The target is the UPF0145 protein BJF95_09690 from the Rhizobium/Agrobacterium group.

Target sequence: MILTTSIDIPNRKIDRVVSIVANEVAIGLNIFKDIANNWRGFIGGRSSTSEKALKEARNACLEGLKHEAAEAGANAVIAVNVNYSQISTTGSGDILFIAATGTAVVLQEQ

Starting nanobody, numbered sequentially along the chain: QVQLVESGGGLVQPGGSLRLSCAASGFAIYAVAMGWYRQAPGKQRELVARFRDVFPPEYADSVKGRFTISGDNAKNTVYLQMNSLKPEDTAVYYCNANPNQFADPYRGYGYWGQGTQVTVSS

Structure prediction before any mutation:
Amino acid sequence: MILTTSIDIPNRKIDRVVSIVANEVAIGLNIFKDIANNWRGFIGGRSSTSEKALKEARNACLEGLKHEAAEAGANAVIAVNVNYSQISTTGSGDILFIAATGTAVVLQEQ
Amino acid sequence: QVQLVESGGGLVQPGGSLRLSCAASGFAIYAVAMGWYRQAPGKQRELVARFRDVFPPEYADSVKGRFTISGDNAKNTVYLQMNSLKPEDTAVYYCNANPNQFADPYRGYGYWGQGTQVTVSS
């Protein structure tokens, strides 16, 4: 399934708009504890652990977006937007919150 | 490639204990909703417990106080500790991973393991 931040897909006509689709991922910043410490200690480089964890969270968020679009009967999602937020809690730690939205569509057959 | 491998099932007497494991690959368990479901012969698959990293665990009423779900992010594995087992707990137990953490757990969407048999007999 095609996901794009664009409102268009080259050489593909939109047959119909189905719905708005969204998915969210919440992960605890305790997973990123070593990531934050490594970045403070390593100027000019990224830890492979932090890169992997951010990619995993983003990929899970986008995977759920595809799933919601497919369940709605769509074959593509356009105007995809991904937002990252940090939420402070009164409890045991902060949360990284990832939200993805898009417009689920049916692309015309080529 | 997403893969879920259940283990730890078996035959146990009433009142006994088992610990089920679900080893996940292809995604991180802290980024999804992990769940244990069970299906007895001739019955519909039902939710047993749900694990989401930043939320309290959820349990079916029939297992509250007896079962505990937990996760180990380093091993990418989810566990179901089953205590005070009853003949009614006899079923195939399935691990599920849902990339939509906020979906209705009774919808049963996502990726499924092959299941592990739990038999509680006198």

Every structure and every effect on binding described here is a computer prediction, not a measurement.

The first mutant, F27R in CDR1, ranks far worse than the starting design, which remains the template. The binder's Phe27 only grazes the target's Glu56, and although arginine might seem a natural partner for that acid, the mutant cannot be placed reliably on the target. So light a contact does not explain the drop; the ring may help shape the loop.

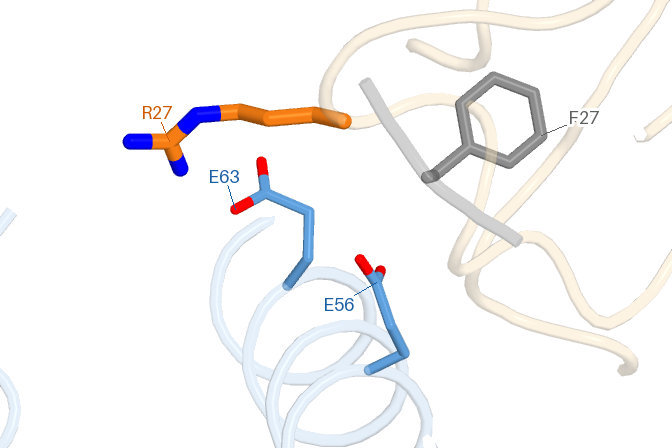
F27R laid onto the starting pose near Glu56 and Glu63, with the old side chain gray, the new one orange and target residues blue. Only one of the repeated predictions is pictured each time, with dashes for its possible hydrogen bonds; the text follows the consensus of the predictions, so the two can differ.

A31L/Q101W also ranks far worse, with no dependable binding mode. In the template, Ala31 of CDR1 sits lightly against the target's Val25, Ile27, Glu56, Ala57 and Ala60, while Gln101 of CDR3 touches target Val25 and hydrogen-bonds to the backbone of Ala26. Both mutations add bulk, so crowding is plausible, but either could be responsible.

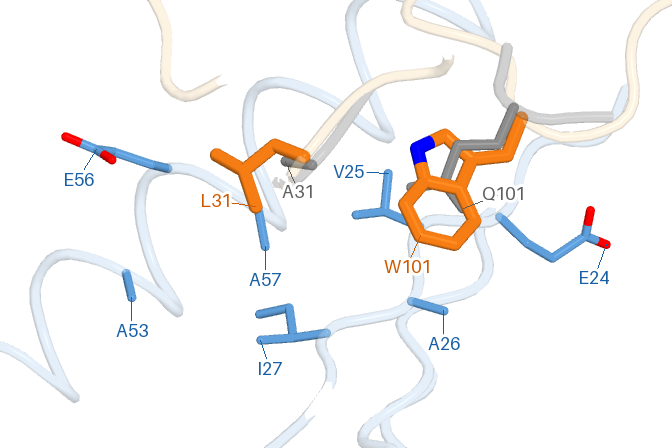
A31L/Q101W beside target residues Val25, Ala26, Ile27 and Glu56.

N100R, in CDR3, ranks far better and becomes the template. Asn100 lay against the target's Asn23 and hydrogen-bonded to Glu68. Arg100 instead runs along the target helix at Gly64 and Glu68 and forms a salt bridge with Glu71. The binder's Tyr111 also gains contact with target Glu63 and His67, including a hydrogen bond to the histidine. A long, positive side chain appears well suited to this acidic stretch.

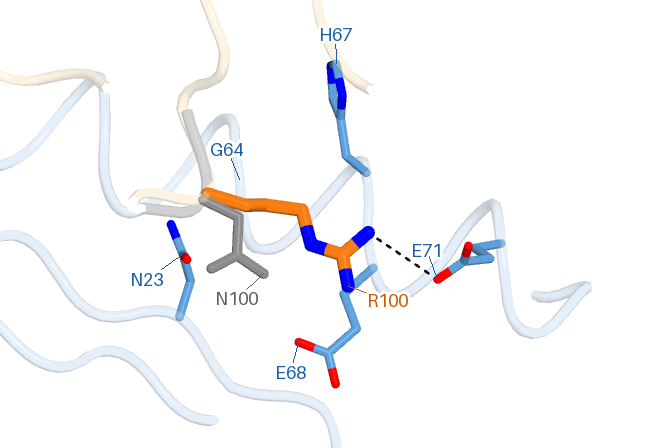
N100R with target residues Asn23, Gly64, Glu68 and Glu71.

With F102E, the design ranks far worse. Phe102 of CDR3 rests on the target's Glu24 and Phe97, whereas glutamate finds no lasting partner. The likely cost is a lost aromatic contact, compounded by a negative charge near Glu24. New contacts from the binder's Tyr30 to target Ile27 and Ile35 do not compensate.

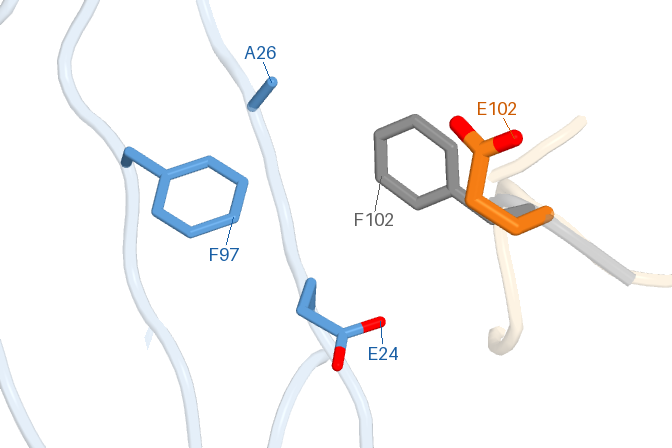
F102E near the target's Glu24, Ala26 and Phe97.

The CDR2 mutant D53V ranks worse. Asp53 hydrogen-bonds to the backbone of the target's Gly28. Valine has no polar side-chain atom to do this and drops out of the interface, which suggests that the bond matters.

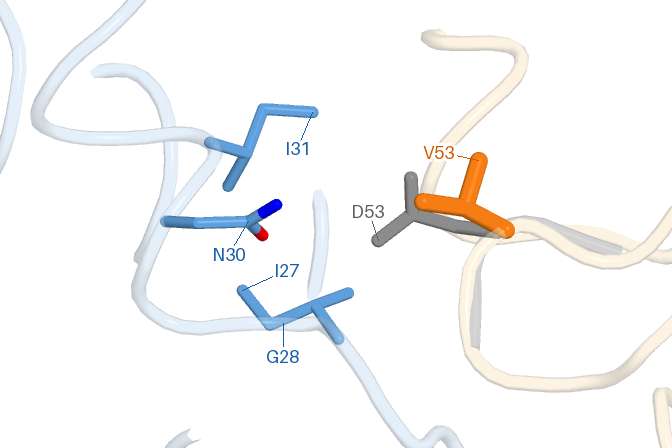
D53V beside target residues Ile27, Gly28 and Ile31.

D53N/P99F ranks better, and both mutations are carried forward. Asn53 keeps the bond to target Gly28 while shedding a negative charge. In CDR3, Phe99 retains proline's backbone hydrogen bond to target Asn23, but its side chain covers Ala60 and Glu63 on the helix, where proline met Glu63, Gly64 and His67. A small residue like Ala60 plausibly leaves room for a ring, though the gain cannot be divided between the two mutations.

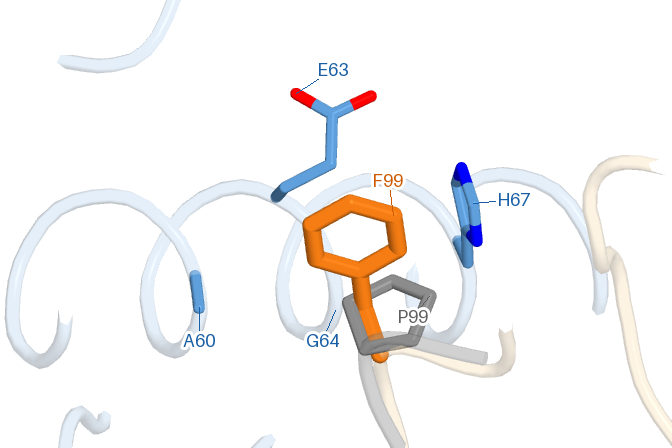
P99F against the target's Ala60, Glu63, Gly64 and His67.

A28F/F102W enlarges side chains in CDR1 and CDR3 and ranks worse. Phe28 adds the target's Lys52 to the Glu56 contact that alanine already made, but the binder's Tyr30 loses touch with Glu56. Trp102 keeps target Glu24 and loses Phe97. Either disturbance could account for the result, and extra bulk does not guarantee a closer fit.

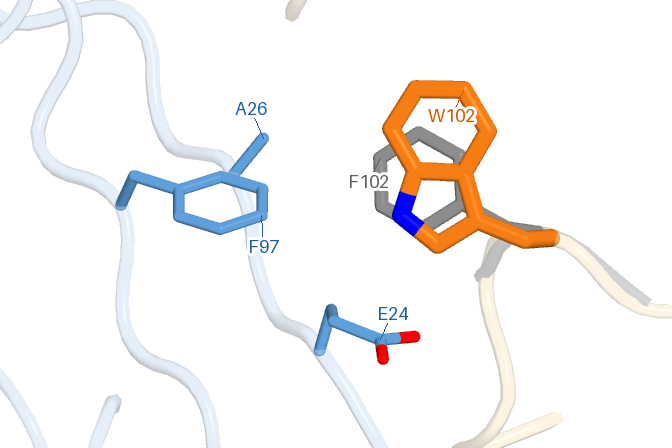
F102W with target residues Glu24, Ala26 and Phe97.

The mutant F55L/F99P/R100N/Y106E ranks far worse than the template. Binder positions 55 and 106 have no persistent contact with the target before or after. Positions 99 and 100 revert to their starting residues, giving up the contact with target Ala60 and the salt bridge to Glu71 as Asn100 returns to Asn23 and Glu68. Given how much N100R helped alone, its reversal is probably a major cause.

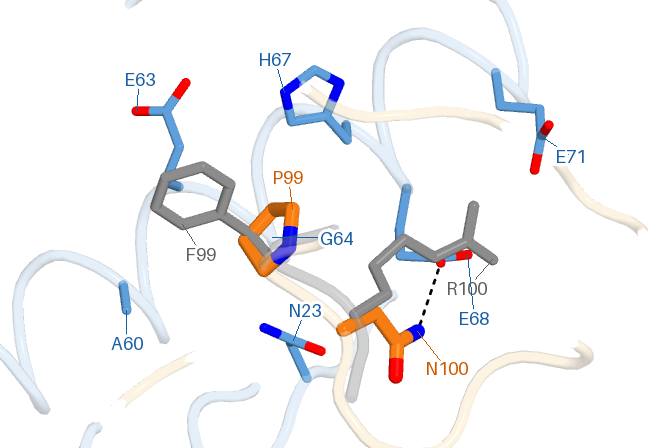
F99P/R100N with target residues Asn23, Ala60, Glu68 and Glu71.

D104P ranks about the same and is not kept. Neither aspartate nor proline at this CDR3 position engages the target consistently. The binder's Tyr30 picks up target Ile35, without a clear benefit.

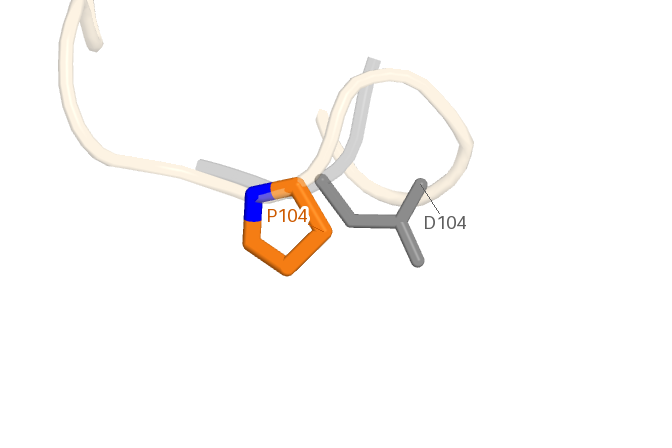
D104P, with no target residue close enough to be drawn.

For A31R, the result is a design that ranks far worse. Unlike the lightly touching Ala31, arginine makes a salt bridge to the target's Glu56, hydrogen-bonds to the backbone of Ala53 and presses against Ala53, Glu56 and Ala57. But the whole binder shifts. Its Ala28 and Tyr30 lose their hold on that helix, and new contacts appear at target Gly41 and Phe42. Position 31 seems to have little room, consistent with the earlier Leu31 mutant, and attractive local bonds can cost more than they bring.

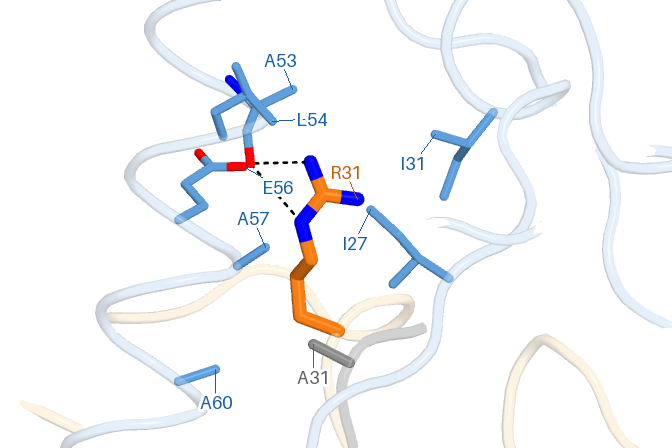
A31R among target residues Ile27, Ala53, Glu56 and Ala57.

V54H, in CDR2, ranks level with the template, so valine stays. Val54 makes nonpolar contacts with the target's Ala26, Ile27 and Ile95. Histidine trades these for Gly28 and Ser92, while the binder's Gln101 regains a contact with target Val25. The site apparently accepts more than one kind of side chain.

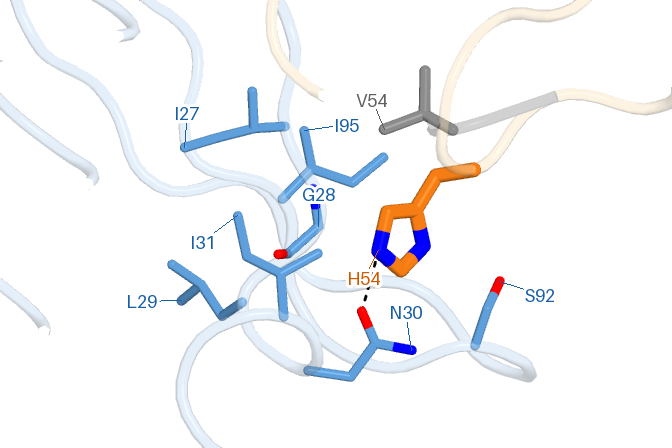
V54H near the target's Ile27, Gly28, Ser92 and Ile95.

F99L/Y109F, both in CDR3, ranks worse. Leu99 keeps the backbone bond to target Asn23 and the contacts with Ala60 and Glu63, and adds His67. Phe109, lacking tyrosine's hydroxyl, moves from target Glu71 to His67. The binder's Tyr111 also loses its hydrogen bond to target Glu63, which may contribute, though neither mutation is isolated.

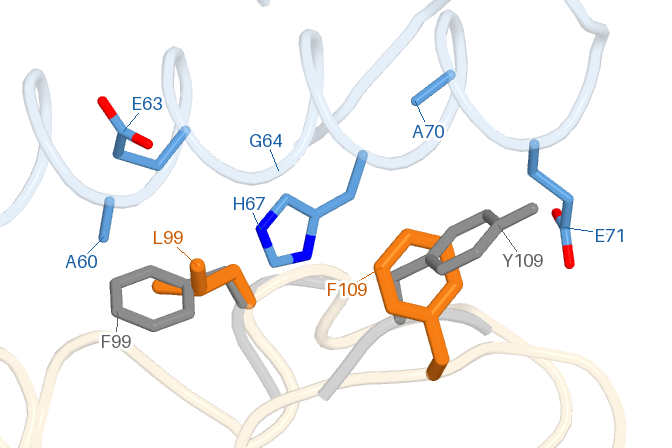
F99L/Y109F with target residues Ala60, Glu63, His67 and Glu71.

Y30W, in CDR1, leaves the ranking essentially unchanged and is not adopted. Tryptophan keeps tyrosine's contacts with the target's Ile31, Ala53 and Glu56 and adds Ile27. This largely nonpolar patch seems able to take a bigger ring without rewarding it.

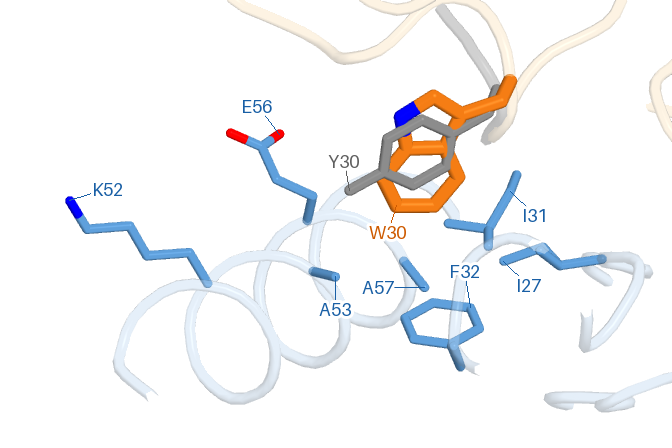
Y30W with target residues Ile27, Ile31, Ala53 and Glu56.

Q101M/D104P/Y106D/Y109G, all in CDR3, ranks better and is the new template. Met101 exchanges glutamine's hydrogen bond to the backbone of target Ala26 for close contact with Val25 and Ala26, nonpolar residues that should suit methionine. Binder positions 104 and 106 stay clear of the target. Gly109 gives up tyrosine's contact with target Glu71, and the binder's Arg107 loses its salt bridge to the same residue. Met101 is the most visible source of the gain, especially as D104P alone was neutral, but a change in loop shape could also contribute.

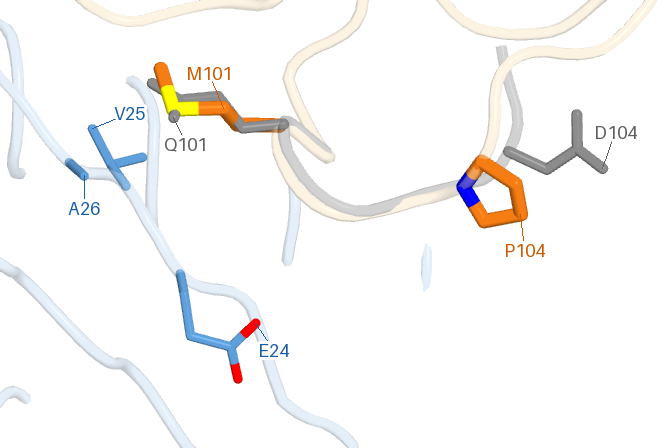
Q101M/D104P, with the target's Glu24, Val25 and Ala26.

Against this template, Y30F/F102I ranks worse. Phe30 keeps the target's Ile27, Ile31 and Ala53 but loses Ile35 and Glu56, and the backbone bond from the binder's Ala28 to Glu56 disappears. Where Phe102 covered target Glu24, Val25, Ala26 and Phe97, isoleucine only brushes Glu24. Both sites loosen, and position 102 has now lost Phe97 with an acidic, a larger aromatic and a branched replacement.

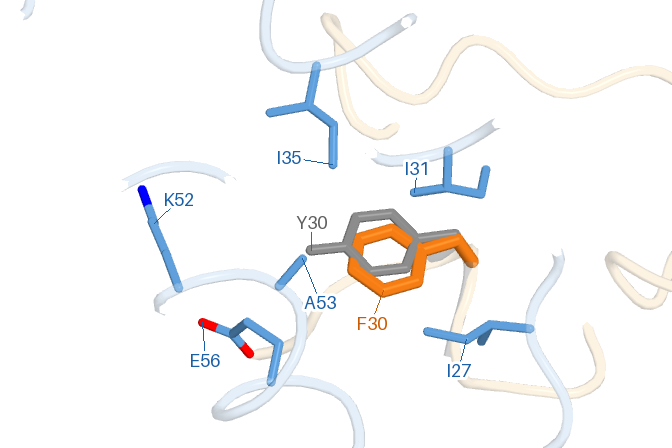
Y30F near target residues Ile27, Ile31, Ile35, Ala53 and Glu56.

On its own, F99Q ranks worse. Glutamine preserves the backbone bond to the target's Asn23 and still meets Ala60 and Glu63, but the binder's Tyr111 again loses its hydrogen bond to Glu63. The phenyl ring may both cover the helix better and help keep Tyr111 in position.

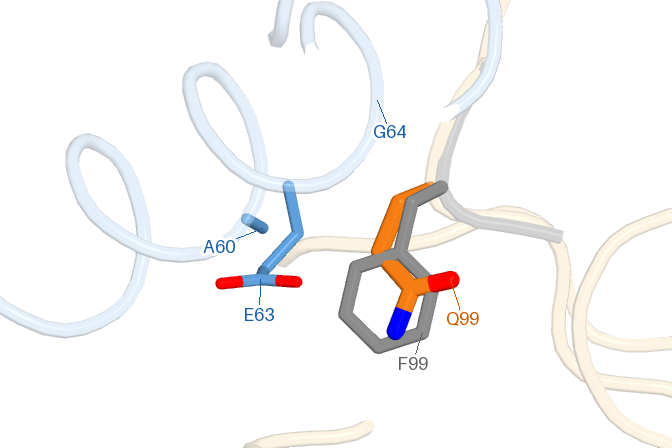
F99Q against the target's Ala60, Glu63 and Gly64.

F99N/R100W ranks far worse, and no trustworthy complex emerges. It removes both the ring over target Ala60 and the arginine, which in this template lies along Gly64, His67 and Glu68 and forms salt bridges with Glu68 and Glu71. Tryptophan cannot supply that charge pairing, although the two losses cannot be weighed separately.

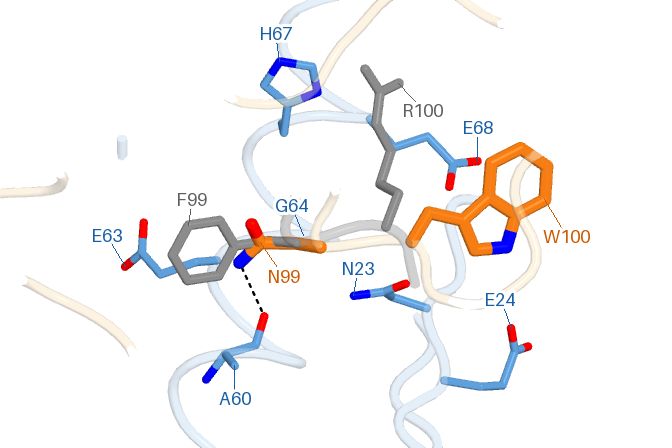
F99N/R100W with target residues Asn23, Ala60, Glu63, His67 and Glu68.

N53I/F99L likewise ranks far worse. Asn53 bonds to the backbone of target Gly28 and rests against Ile31, while isoleucine loses the bond and only skims Ile31. Leu99 keeps target Asn23 and Glu63 but leaves Ala60. The binder's Ala28 and Tyr30 lose their links to target Glu56, and Tyr111 its bond to Glu63. The result fits the earlier setbacks at both positions, with loosening across all three loops.

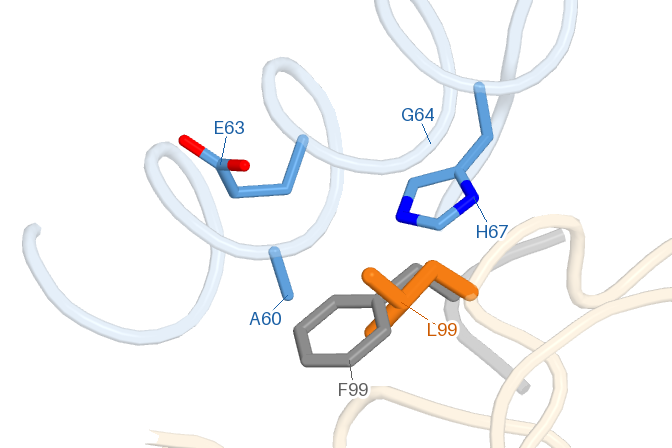
F99L with target residues Ala60, Glu63, Gly64 and His67.

The best design is therefore the template carrying D53N/P99F/N100R/Q101M/D104P/Y106D/Y109G. It ranks far better than the start, and its interface is predicted with confidence.

Final sequence: QVQLVESGGGLVQPGGSLRLSCAASGFAIYAVAMGWYRQAPGKQRELVARFRNVFPPEYADSVKGRFTISGDNAKNTVYLQMNSLKPEDTAVYYCNANFRMFAPPDRGGGYWGQGTQVTVSS

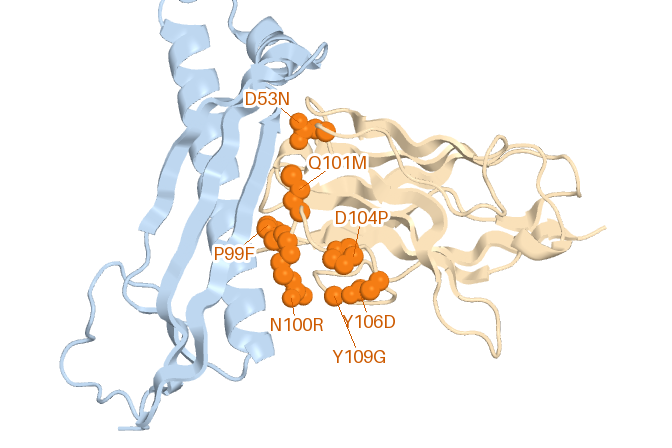
The final complex, with the target pale blue, the binder pale orange and side chains that differ from the start as orange spheres.

The predictions favor a binder whose CDR3 spans the target's Asn23 to Ala26 strand and the helix beside it. Arginine at binder position 100, facing target Glu68 and Glu71, is the clearest gain. Position 99 does best as phenylalanine over target Ala60 and Glu63, with its backbone bonded to Asn23 and the binder's Tyr111 engaging Glu63 and His67 nearby. Position 102 favors phenylalanine against target Glu24 and Phe97. Methionine at 101 fits target Val25 and Ala26, though it was never tested alone.

In the other loops, the models favor a small polar residue at binder position 53 that can bond to the backbone of target Gly28, and tyrosine or tryptophan at 30 against target Ile31, Ala53 and Glu56. They also support keeping the binder's Phe27 and alanine at 31, and more tentatively at 28. Positions 54 and 104 tolerate the changes tried.

The changes predicted to hurt are bulk at binder position 31, a nonpolar branched residue at 53, an acid at 102, and loss of the ring at 99 or the positive charge at 100. Arginine is not favored simply because a glutamate is near: it ranks far worse at both 27 and 31, beside target Glu56, and helps at 100, where it reaches its partners while the rest of the interface stays in place.